# Tuning an antibody against excisionase, side chain by side chain

Excisionases are small proteins that help cut integrated genetic elements out of a host chromosome. The target here was an excisionase, or possibly one domain of it, and the binder was a 238-residue antibody Fv. The site was mostly helical, with some loop and a little strand, and it mixed charged side chains with leucines and aromatic rings.

Target sequence: MTLLTAQEIMQKYHYKKSTFYERRKECLLSDYQDAVILDGKTLINERRWEEFIQYRSEKKKRKLMGID

Starting heavy and light chains: VH: EVQLLESGGGLVQPGGSLRLSCAASGFTFSTHDMSWVRQAPGKGLEWVSSIHVILGEPYYADSVKGRFTISRDNSKNTLYLQMNSLRAEDTAVYYCARDYKEYGQPPIPFAVWGQGTTVTVSS VL: QAVLTQPASLSASPGASASLTCTLRSGINVRDYFIYWYQQKPGSPPQYLLRYKSDSDKQQGSGVPSRFSGSKDASANAGILLISGLQSEDEADYYCMIRDYIVPVFGGGTKLTVL

Folding the sequences together gives this model.
């Protein structure tokens, strides 16, 4: 289990700070919320976060294509 | 023992209001996400509203937005549902439900349920 | 179109197996969803049974017998609750649930009768 800091995730995915916290909010409201560990600071389970991002990407593709 | 006990149901006319309460015990109330789920007579389960600890913002089913307000009072270990502008279709048993979170695991929504309180909206 | 569709009723004999389906609407794919299952006996609140995403990502509720299991049928776009070795106490209403983005959505429920 690989835990990354908020800064490490922002570097890895090239997120602005506002984008990261917006994605964190989405993740916390989803079935993937265990990707986010709040222990005085934000830690991210990298594998679960990648699953969340993939889920989010596929849902956006379906919406743009008019399927969902 | 974890317990959730709903109260405040009753008979009300359309357009009226009720406030439901859910008394919680046996766990640290302030650290858990809480929800209301309802069940109309002879029908299935319908999610109504949830309030999250971390985000603090409540969210609602479209069918109740603008009419219902979920809130919590951590000093009293109590969850509330203020229901305004009630309609016949709001008639249901209303359940209070708590998530279950275990470190390093995905959370389980609606893991613990109360016994429910009955709301009847009838003219 | 309902997000989740469950048959209204199902009957099975004691000792047999029951396969309860939870079909997702067109436009969403069961592969992408955690499927949650709840049991409700008459006069009682629902109880959590189990969650299934995949064989490597599943969870059994505390005290839920191992004869209850989850799976998916990709060709039918459905989640499955399998109850083997049926007992009279398994007679109940069964609900599936998914999160459609952030919104929890329940199926209509299946009444399982054990004859």
């Amino acid at each position: 289990m690989t835990l990354l800091t908020a800064q490490e995730i922002m570097q890895k995915y090239h997120y602005k700070k506002s984008t990261f916290y917006e994605r964190r909010k989405e993740c916390l409201l989803s079935d993937y919320q265990d990707a986010v560990i709040l222990d005085g600071k934000t830690l991210i389970n990298e594998r679960r976060w990648e699953e969340f991002i993939q889920y989010r990407s596929e849902k956006k593709k379906r919406k743009l294509m008019g399927i969902d | 023992e974890v317990q959730l006990l709903e109260s405040g149901g009753g008979l009300v006319q359309p357009g009226g209001s009720l406030r439901l309460s859910c008394a919680a015990s046996g766990f640290t109330f302030s650290t858990h996400d809480m929800s209301w789920v309802r069940q109309a007579p002879g029908k299935g389960l319908e999610w109504v509203s949830s309030i999250h600890v971390i985000l603090g913002e409540p969210y609602y089913a479209d069918s109740v937005k603008g009419r219902f307000t979920i809130s919590r009072d951590n000093s009293k270990n109590t969850l509330y549902l203020q229901m305004n502008s009630l309609r016949a279709e709001d008639t249901a048993v209303y359940y209070c439900a708590r998530d279950y979170k275990e470190y390093g695991q995905p959370p389980i929504p609606f893991a613990v349920w109360g016994q429910g309180t009955t709301v009847t909206v009838s003219s | 179109q309902a997000v989740l569709t469950q048959p209204a009723s199902l009957s099975a004999s004691p000792g047999a197996s029951a396969s309860l389906t939870c079909t997702l609407r067109s436009g969403i794919n069961v592969r992408d969803y955690f499927i949650y299952w709840y049991q409700q006996k008459p006069g009682s609140p629902p109880q959590y049974l189990l969650r299934y995403k995949s064989d490597s990502d599943k969870q059994q509720g505390s005290g839920v017998p191992s004869r209850f299991s989850g799976s998916k049928d990709a060709s039918a776009n459905a989640g499955i609750l399998l109850i083997s070795g049926l007992q009279s106490e398994d007679e109940a209403d069964y609900y599936c649930m998914i999160r459609d983005y952030i919104v929890p959505v329940f199926g209509g429920g299946t009444k399982l009768t054990v004859l």

Every structure and outcome below was computed, and none was measured in a lab. Residues are numbered sequentially along each chain, not by an antibody scheme, and the binder's are marked heavy or light. Each round mutated the running best and was compared with it, and only mutations that ranked better were carried forward.

## Round 1: light N29->D

Light N29->D left predicted affinity about the same. The asparagine, in CDR-L1, had only grazed target R62, and the aspartate made no lasting contact. A negative charge near an arginine might have formed a salt bridge, but none appeared. Some new packing by the heavy chain brought no clear benefit either, so the starting design remained the running best.

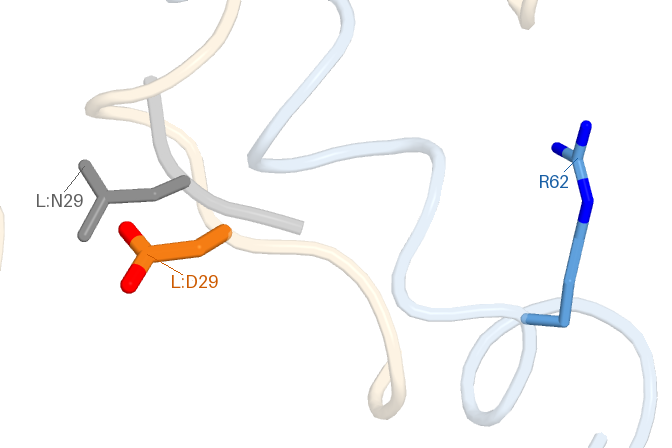
Light N29->D beside target R62, with the old side chain in gray, the new one in orange and the target's residues in blue. In every panel, a dashed line is a polar contact in that particular model; the text goes by what most predictions agree on, which may be fewer bonds.

## Round 2: light F34->H

The predicted effect of light F34->H was negative. This CDR-L1 phenylalanine had rested against target D31 and Y32. Histidine offered a smaller, more polar ring, which may have fitted that surface less well. The variant could not be placed on the target with confidence, however, so there were no new contacts to check that idea against.

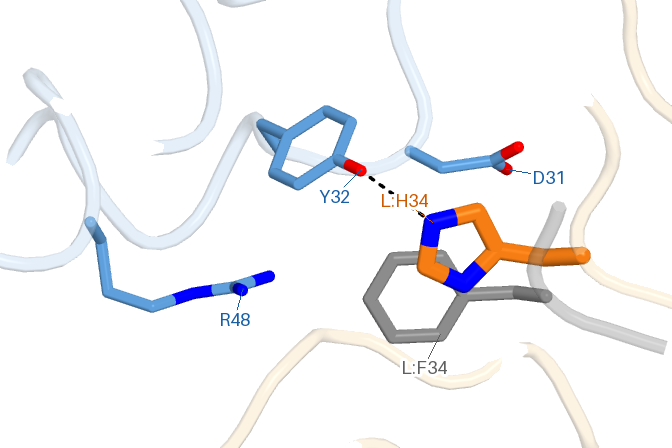
Light F34->H with target D31, Y32 and R48.

## Round 3: light D32->F + light Y33->F

With light D32->F + light Y33->F, predicted affinity increased, and the variant became the running best. In CDR-L1, light D32 had formed a salt bridge with target R62. The phenylalanine instead lay against target Q54, Y55 and E58 and made a backbone hydrogen bond to target Y32. Next door, light F33 packed against target Y55, which the tyrosine had only brushed, and light K53 gained contact with target Y32.

Covering this helix with nonpolar side chains was plausibly worth more than the salt bridge. Because the mutations came together, neither could take the credit alone.

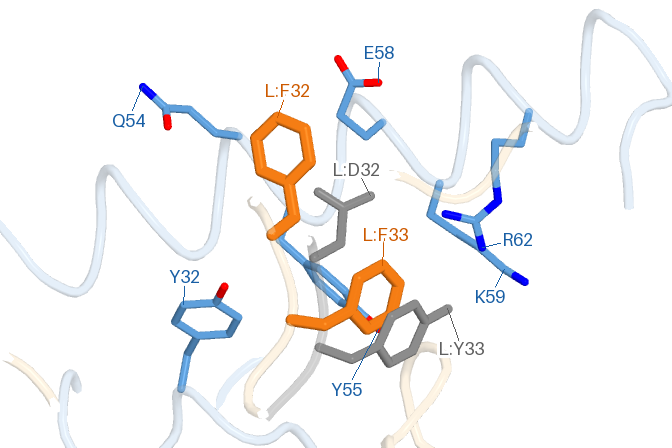
Light D32->F + light Y33->F with target Y32, Q54, Y55, E58, K59 and R62.

## Round 4: light F34->N

Light F34->N ranked worse than the running best. The asparagine still touched target D31 and added a hydrogen bond to it, but it lost the ring's contact with target Y32. The new polar bond apparently did not repay the lost aromatic packing.

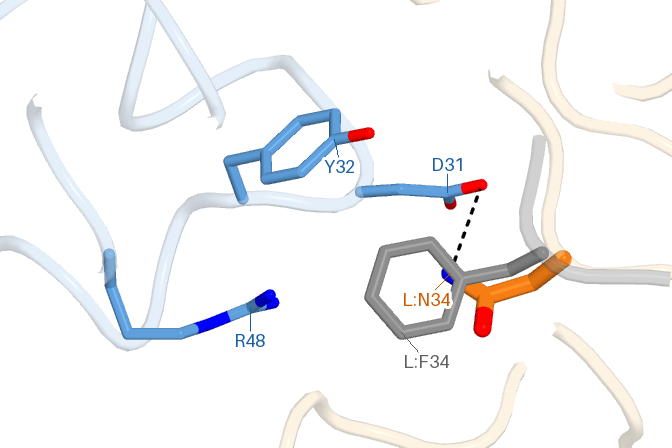
Light F34->N near target D31, Y32 and R48.

## Round 5: heavy Q105->S + light F34->S

Pairing heavy Q105->S + light F34->S decreased predicted affinity. Heavy position 105, in CDR-H3, only skimmed target D34 with either side chain. Light S34 lost target Y32 and hardly reached target D31, although light K53 picked up a hydrogen bond to target Y32. Given the earlier changes at light 34, the missing ring was the likelier cause, but this round did not separate the two.

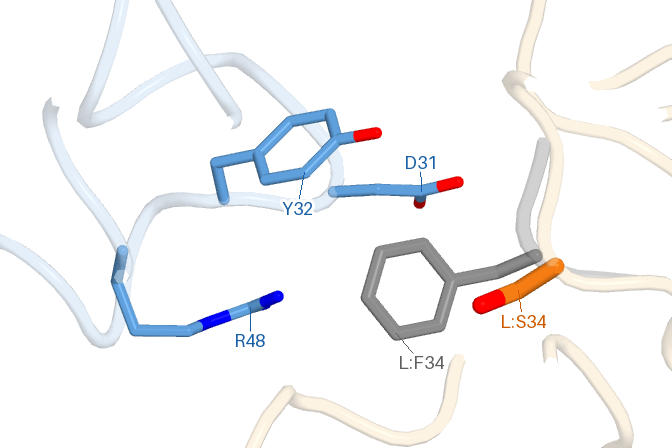
Light F34->S with target D31, Y32 and R48.

## Round 6: heavy P106->R

Heavy P106->R had a negative predicted effect. The CDR-H3 proline had sat against target D34. Arginine kept that contact, formed a salt bridge there, and reached target D31, hydrogen bonding to its backbone. It also brought its positive charge close to target R48. That repulsion, or the loss of proline's hold on the loop's shape, may have outweighed the added bonds.

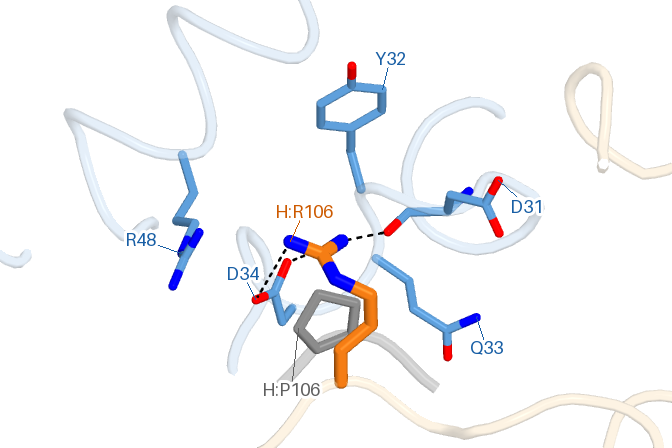
Heavy P106->R among target D31, Y32, Q33, D34 and R48.

## Round 7: light F32->Y

Light F32->Y was neutral in the ranking. The tyrosine reproduced the packing against target Q54, Y55 and E58, along with the backbone hydrogen bond to target Y32. Its extra hydroxyl seemed to be tolerated without adding anything, and light F32 stayed.

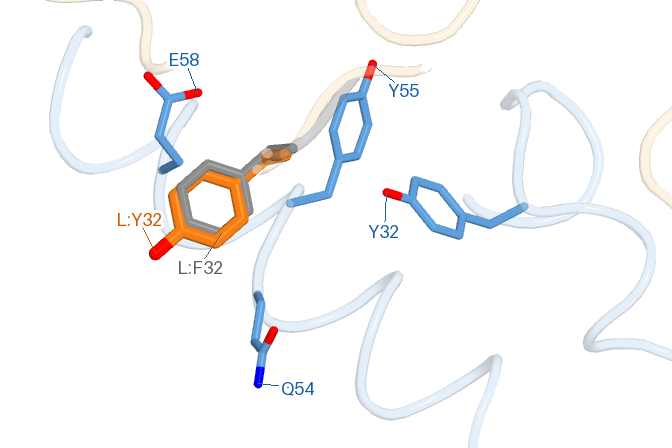
Light F32->Y with target Y32, Q54, Y55 and E58.

## Round 8: light K53->S

Predicted affinity decreased with light K53->S. From CDR-L2, the lysine had leaned on target Y32 and formed a salt bridge with target E51, despite lying near the positive target R48. Serine held no stable contact at all. Losing the long side chain's reach probably cost more than was saved by removing the repulsion.

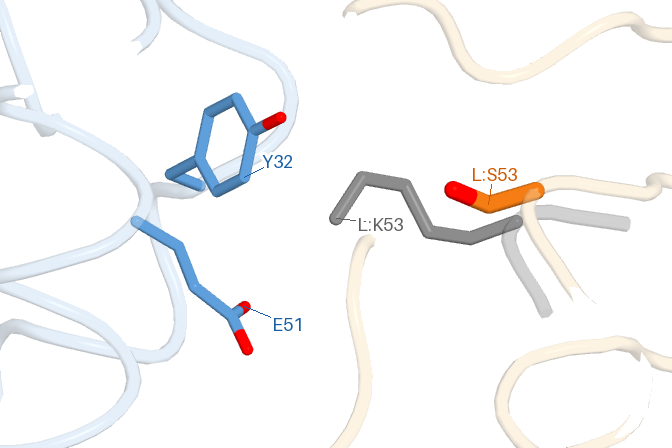
Light K53->S beside target Y32 and E51.

## Round 9: light F32->I

Light F32->I ranked about level with the running best and was not kept. Isoleucine gave up target Q54 but retained the packing against target Y55 and E58 and the backbone hydrogen bond to target Y32. With phenylalanine, tyrosine and isoleucine all comparable, nonpolar bulk appeared to be enough here, with or without a ring.

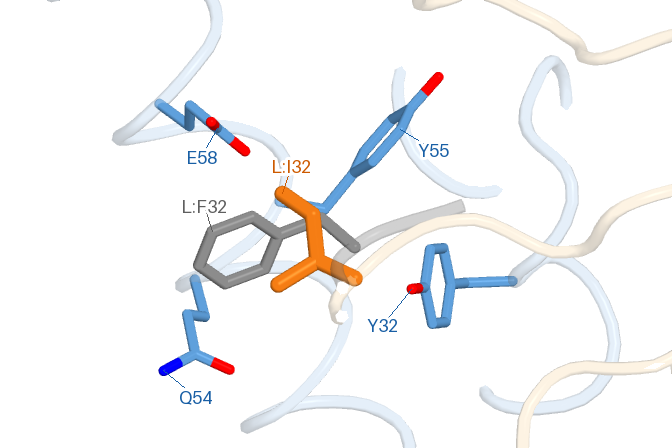
Light F32->I near target Y32, Q54, Y55 and E58.

## Round 10: light Y101->R

For light Y101->R, the predicted effect was negative. This CDR-L3 tyrosine had packed against target E26, Y55 and K59, with a hydrogen bond to E26 and a backbone hydrogen bond to Y55. Arginine made only glancing contact with target L29, S30, Y55 and K59. A flexible, charged chain seemed a poor substitute for a flat ring that bridged two stretches of the target.

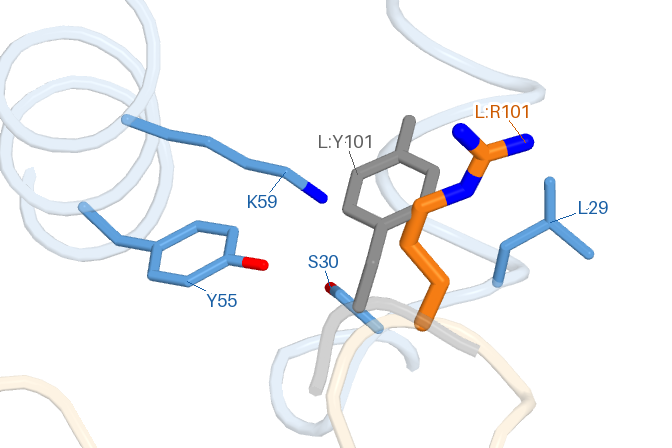
Light Y101->R with target L29, S30, Y55 and K59, the old binder laid onto the new pose.

## Round 11: light P104->L

Light P104->L produced a large increase in predicted affinity and was carried forward. Neither proline nor leucine made steady contact with the target from this CDR-L3 position. Elsewhere, heavy Y59 began packing against target L29, but the contacts did not explain so large a gain. Replacing proline may have let the loop settle differently or adjusted the fit between the heavy and light chains.

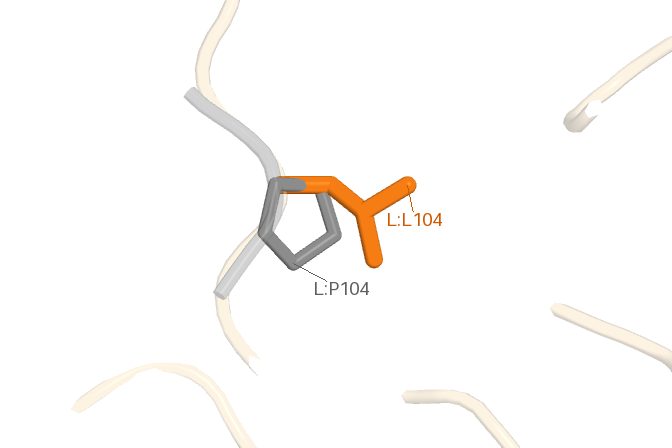
Light P104->L, with no target residue close enough to be drawn.

## Round 12: heavy L55->R + light R99->Y

The combination heavy L55->R + light R99->Y ranked far worse. Heavy L55, in CDR-H2, had packed against target K25 and L29. Arginine lost both contacts and set a like charge beside that lysine. In CDR-L3, light Y99 still touched target S30 and D31 and hydrogen bonded to the backbone of target L29, but the salt bridge to D31 was gone. Light F34 also lost target Y32. Both mutations looked electrostatically unfavorable, and this round could not divide the cost between them.

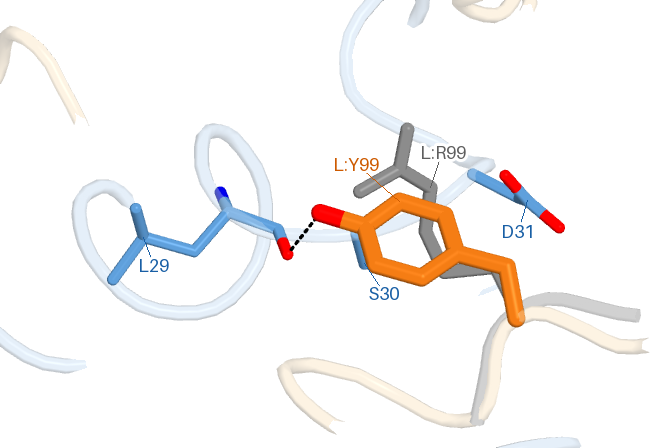
Light R99->Y with target L29, S30 and D31.

## Round 13: heavy Y103->F

Predicted affinity was essentially unchanged by heavy Y103->F. In the running best, this CDR-H3 tyrosine made only marginal contact with target I37, and phenylalanine found no regular partner. The hydroxyl presumably mattered little at this edge of the interface. The tyrosine was retained.

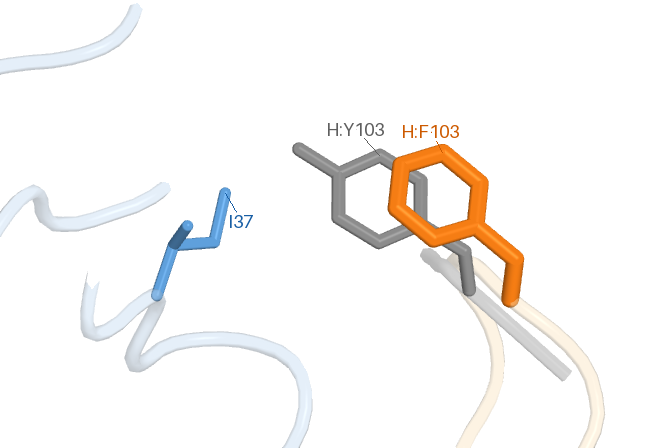
Heavy Y103->F beside target I37.

## Round 14: light I102->H

The predicted effect of light I102->H was positive, making this the new running best. Both side chains packed against target L29 from CDR-L3, so the visible differences lay elsewhere. Light Y101 gained packing against target S30 and Y55, and heavy L55 against target L28, while light K53 lost its salt bridge with target E51. Histidine may have helped indirectly, by changing how its neighbors sat on the target.

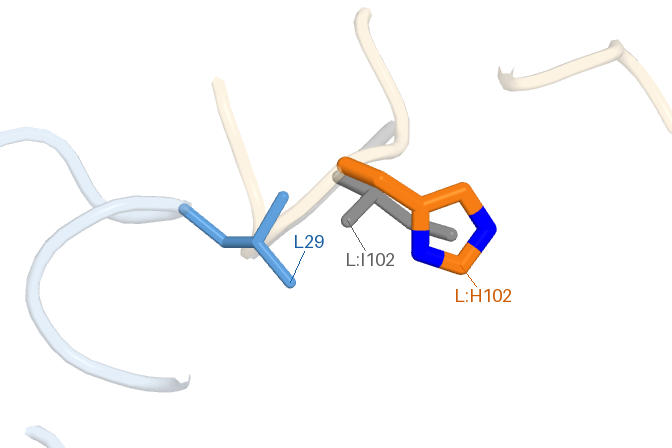
Light I102->H next to target L29.

## Round 15: light F32->N + light F34->N

Light F32->N + light F34->N lowered predicted affinity. Light N32 kept the backbone hydrogen bond to target Y32 but shed the packing against target Q54, Y55 and E58. Light N34 again traded contact with target Y32 for a hydrogen bond to target D31, and heavy P106 came away from target D34. Lost packing was a plausible cause, though light F34->N had already ranked worse alone, leaving the cost at light 32 uncertain.

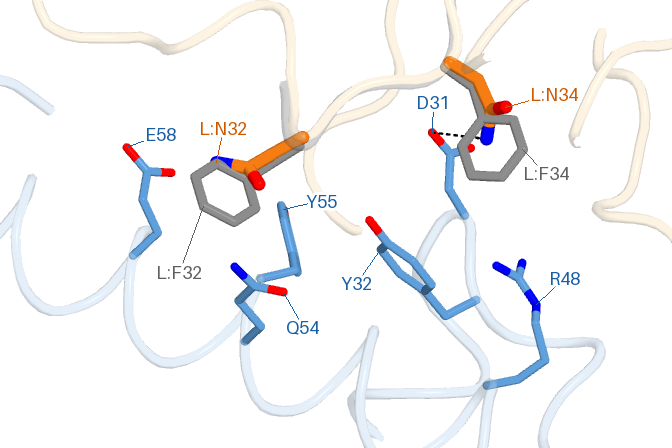
Light F32->N + light F34->N with target D31, Y32, R48, Q54, Y55 and E58.

## Round 16: heavy Y59->W + light S26->V

The ranking held about steady with heavy Y59->W + light S26->V. In CDR-H2, tryptophan met target L29 as tyrosine had, and in CDR-L1, valine only grazed target I67, as serine had. Light Y36 gained packing against target D31, but the larger side chains found no new partners themselves. Neither mutation was kept.

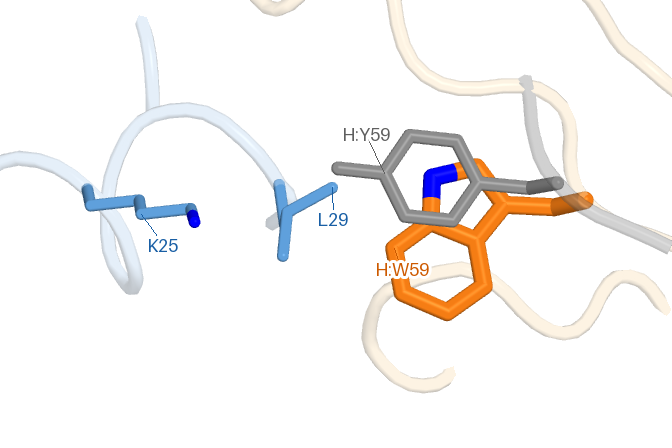
Heavy Y59->W with target K25 and L29.

## Round 17: light R99->Y

On its own, light R99->Y sharply decreased predicted affinity. Tyrosine preserved the packing against target S30 and D31 but could not replace the salt bridge to D31. Light F34 again lost target Y32, and light D100 stopped packing against target K59. New hydrogen bonds from light K53 and light H102 did not compensate. The charge pair likely anchored this region, and its loss might have been enough to explain round 12.

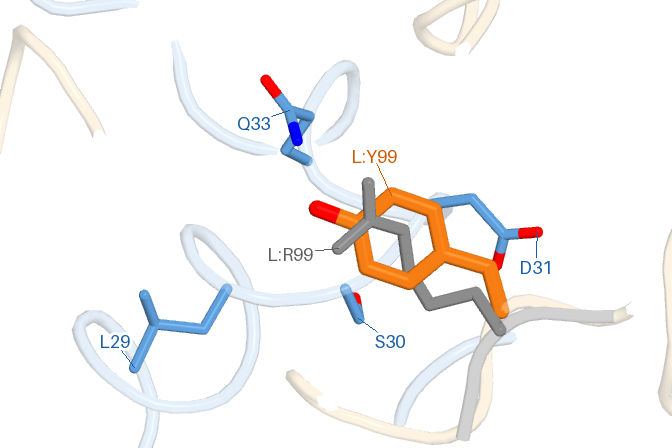
Light R99->Y near target L29, S30, D31 and Q33.

## The final design

The best design overall came from round 14 and ranked far better than the start, with a confidently predicted interface. It carried light D32->F + light Y33->F + light I102->H + light P104->L, with the heavy chain unchanged.

Final sequences: VH: EVQLLESGGGLVQPGGSLRLSCAASGFTFSTHDMSWVRQAPGKGLEWVSSIHVILGEPYYADSVKGRFTISRDNSKNTLYLQMNSLRAEDTAVYYCARDYKEYGQPPIPFAVWGQGTTVTVSS VL: QAVLTQPASLSASPGASASLTCTLRSGINVRFFFIYWYQQKPGSPPQYLLRYKSDSDKQQGSGVPSRFSGSKDASANAGILLISGLQSEDEADYYCMIRDYHVLVFGGGTKLTVL

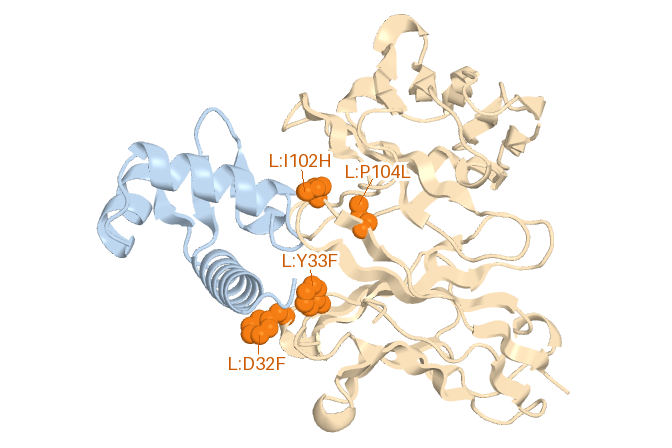
The whole final complex, with the target in pale blue, the binder in pale orange and the side chains that differ from the start as orange spheres.

## What this target wants from a binder

The predictions favored a close grip on the target loop holding D31 and Y32. That meant arginine at light 99 to pair with the aspartate, phenylalanine at light 34 to cover both residues, and a long lysine at light 53 to reach the tyrosine.

Along the helix around target Y55, they favored tyrosine at light 101 and the phenylalanine pair at light 32 and 33, with tyrosine or isoleucine serving about as well at 32. Target L29 was surrounded by heavy L55, heavy Y59, light Y101 and light 102, where histidine outranked isoleucine. Leucine was strongly preferred to proline at light 104, despite making no steady target contact.

The predictions argued against small or polar replacements at light 34, serine at light 53, and arginine at light 101 or at heavy 106, near target R48. Above all, they favored keeping the salt bridge to target D31, whose loss was not offset by extra hydrogen bonds.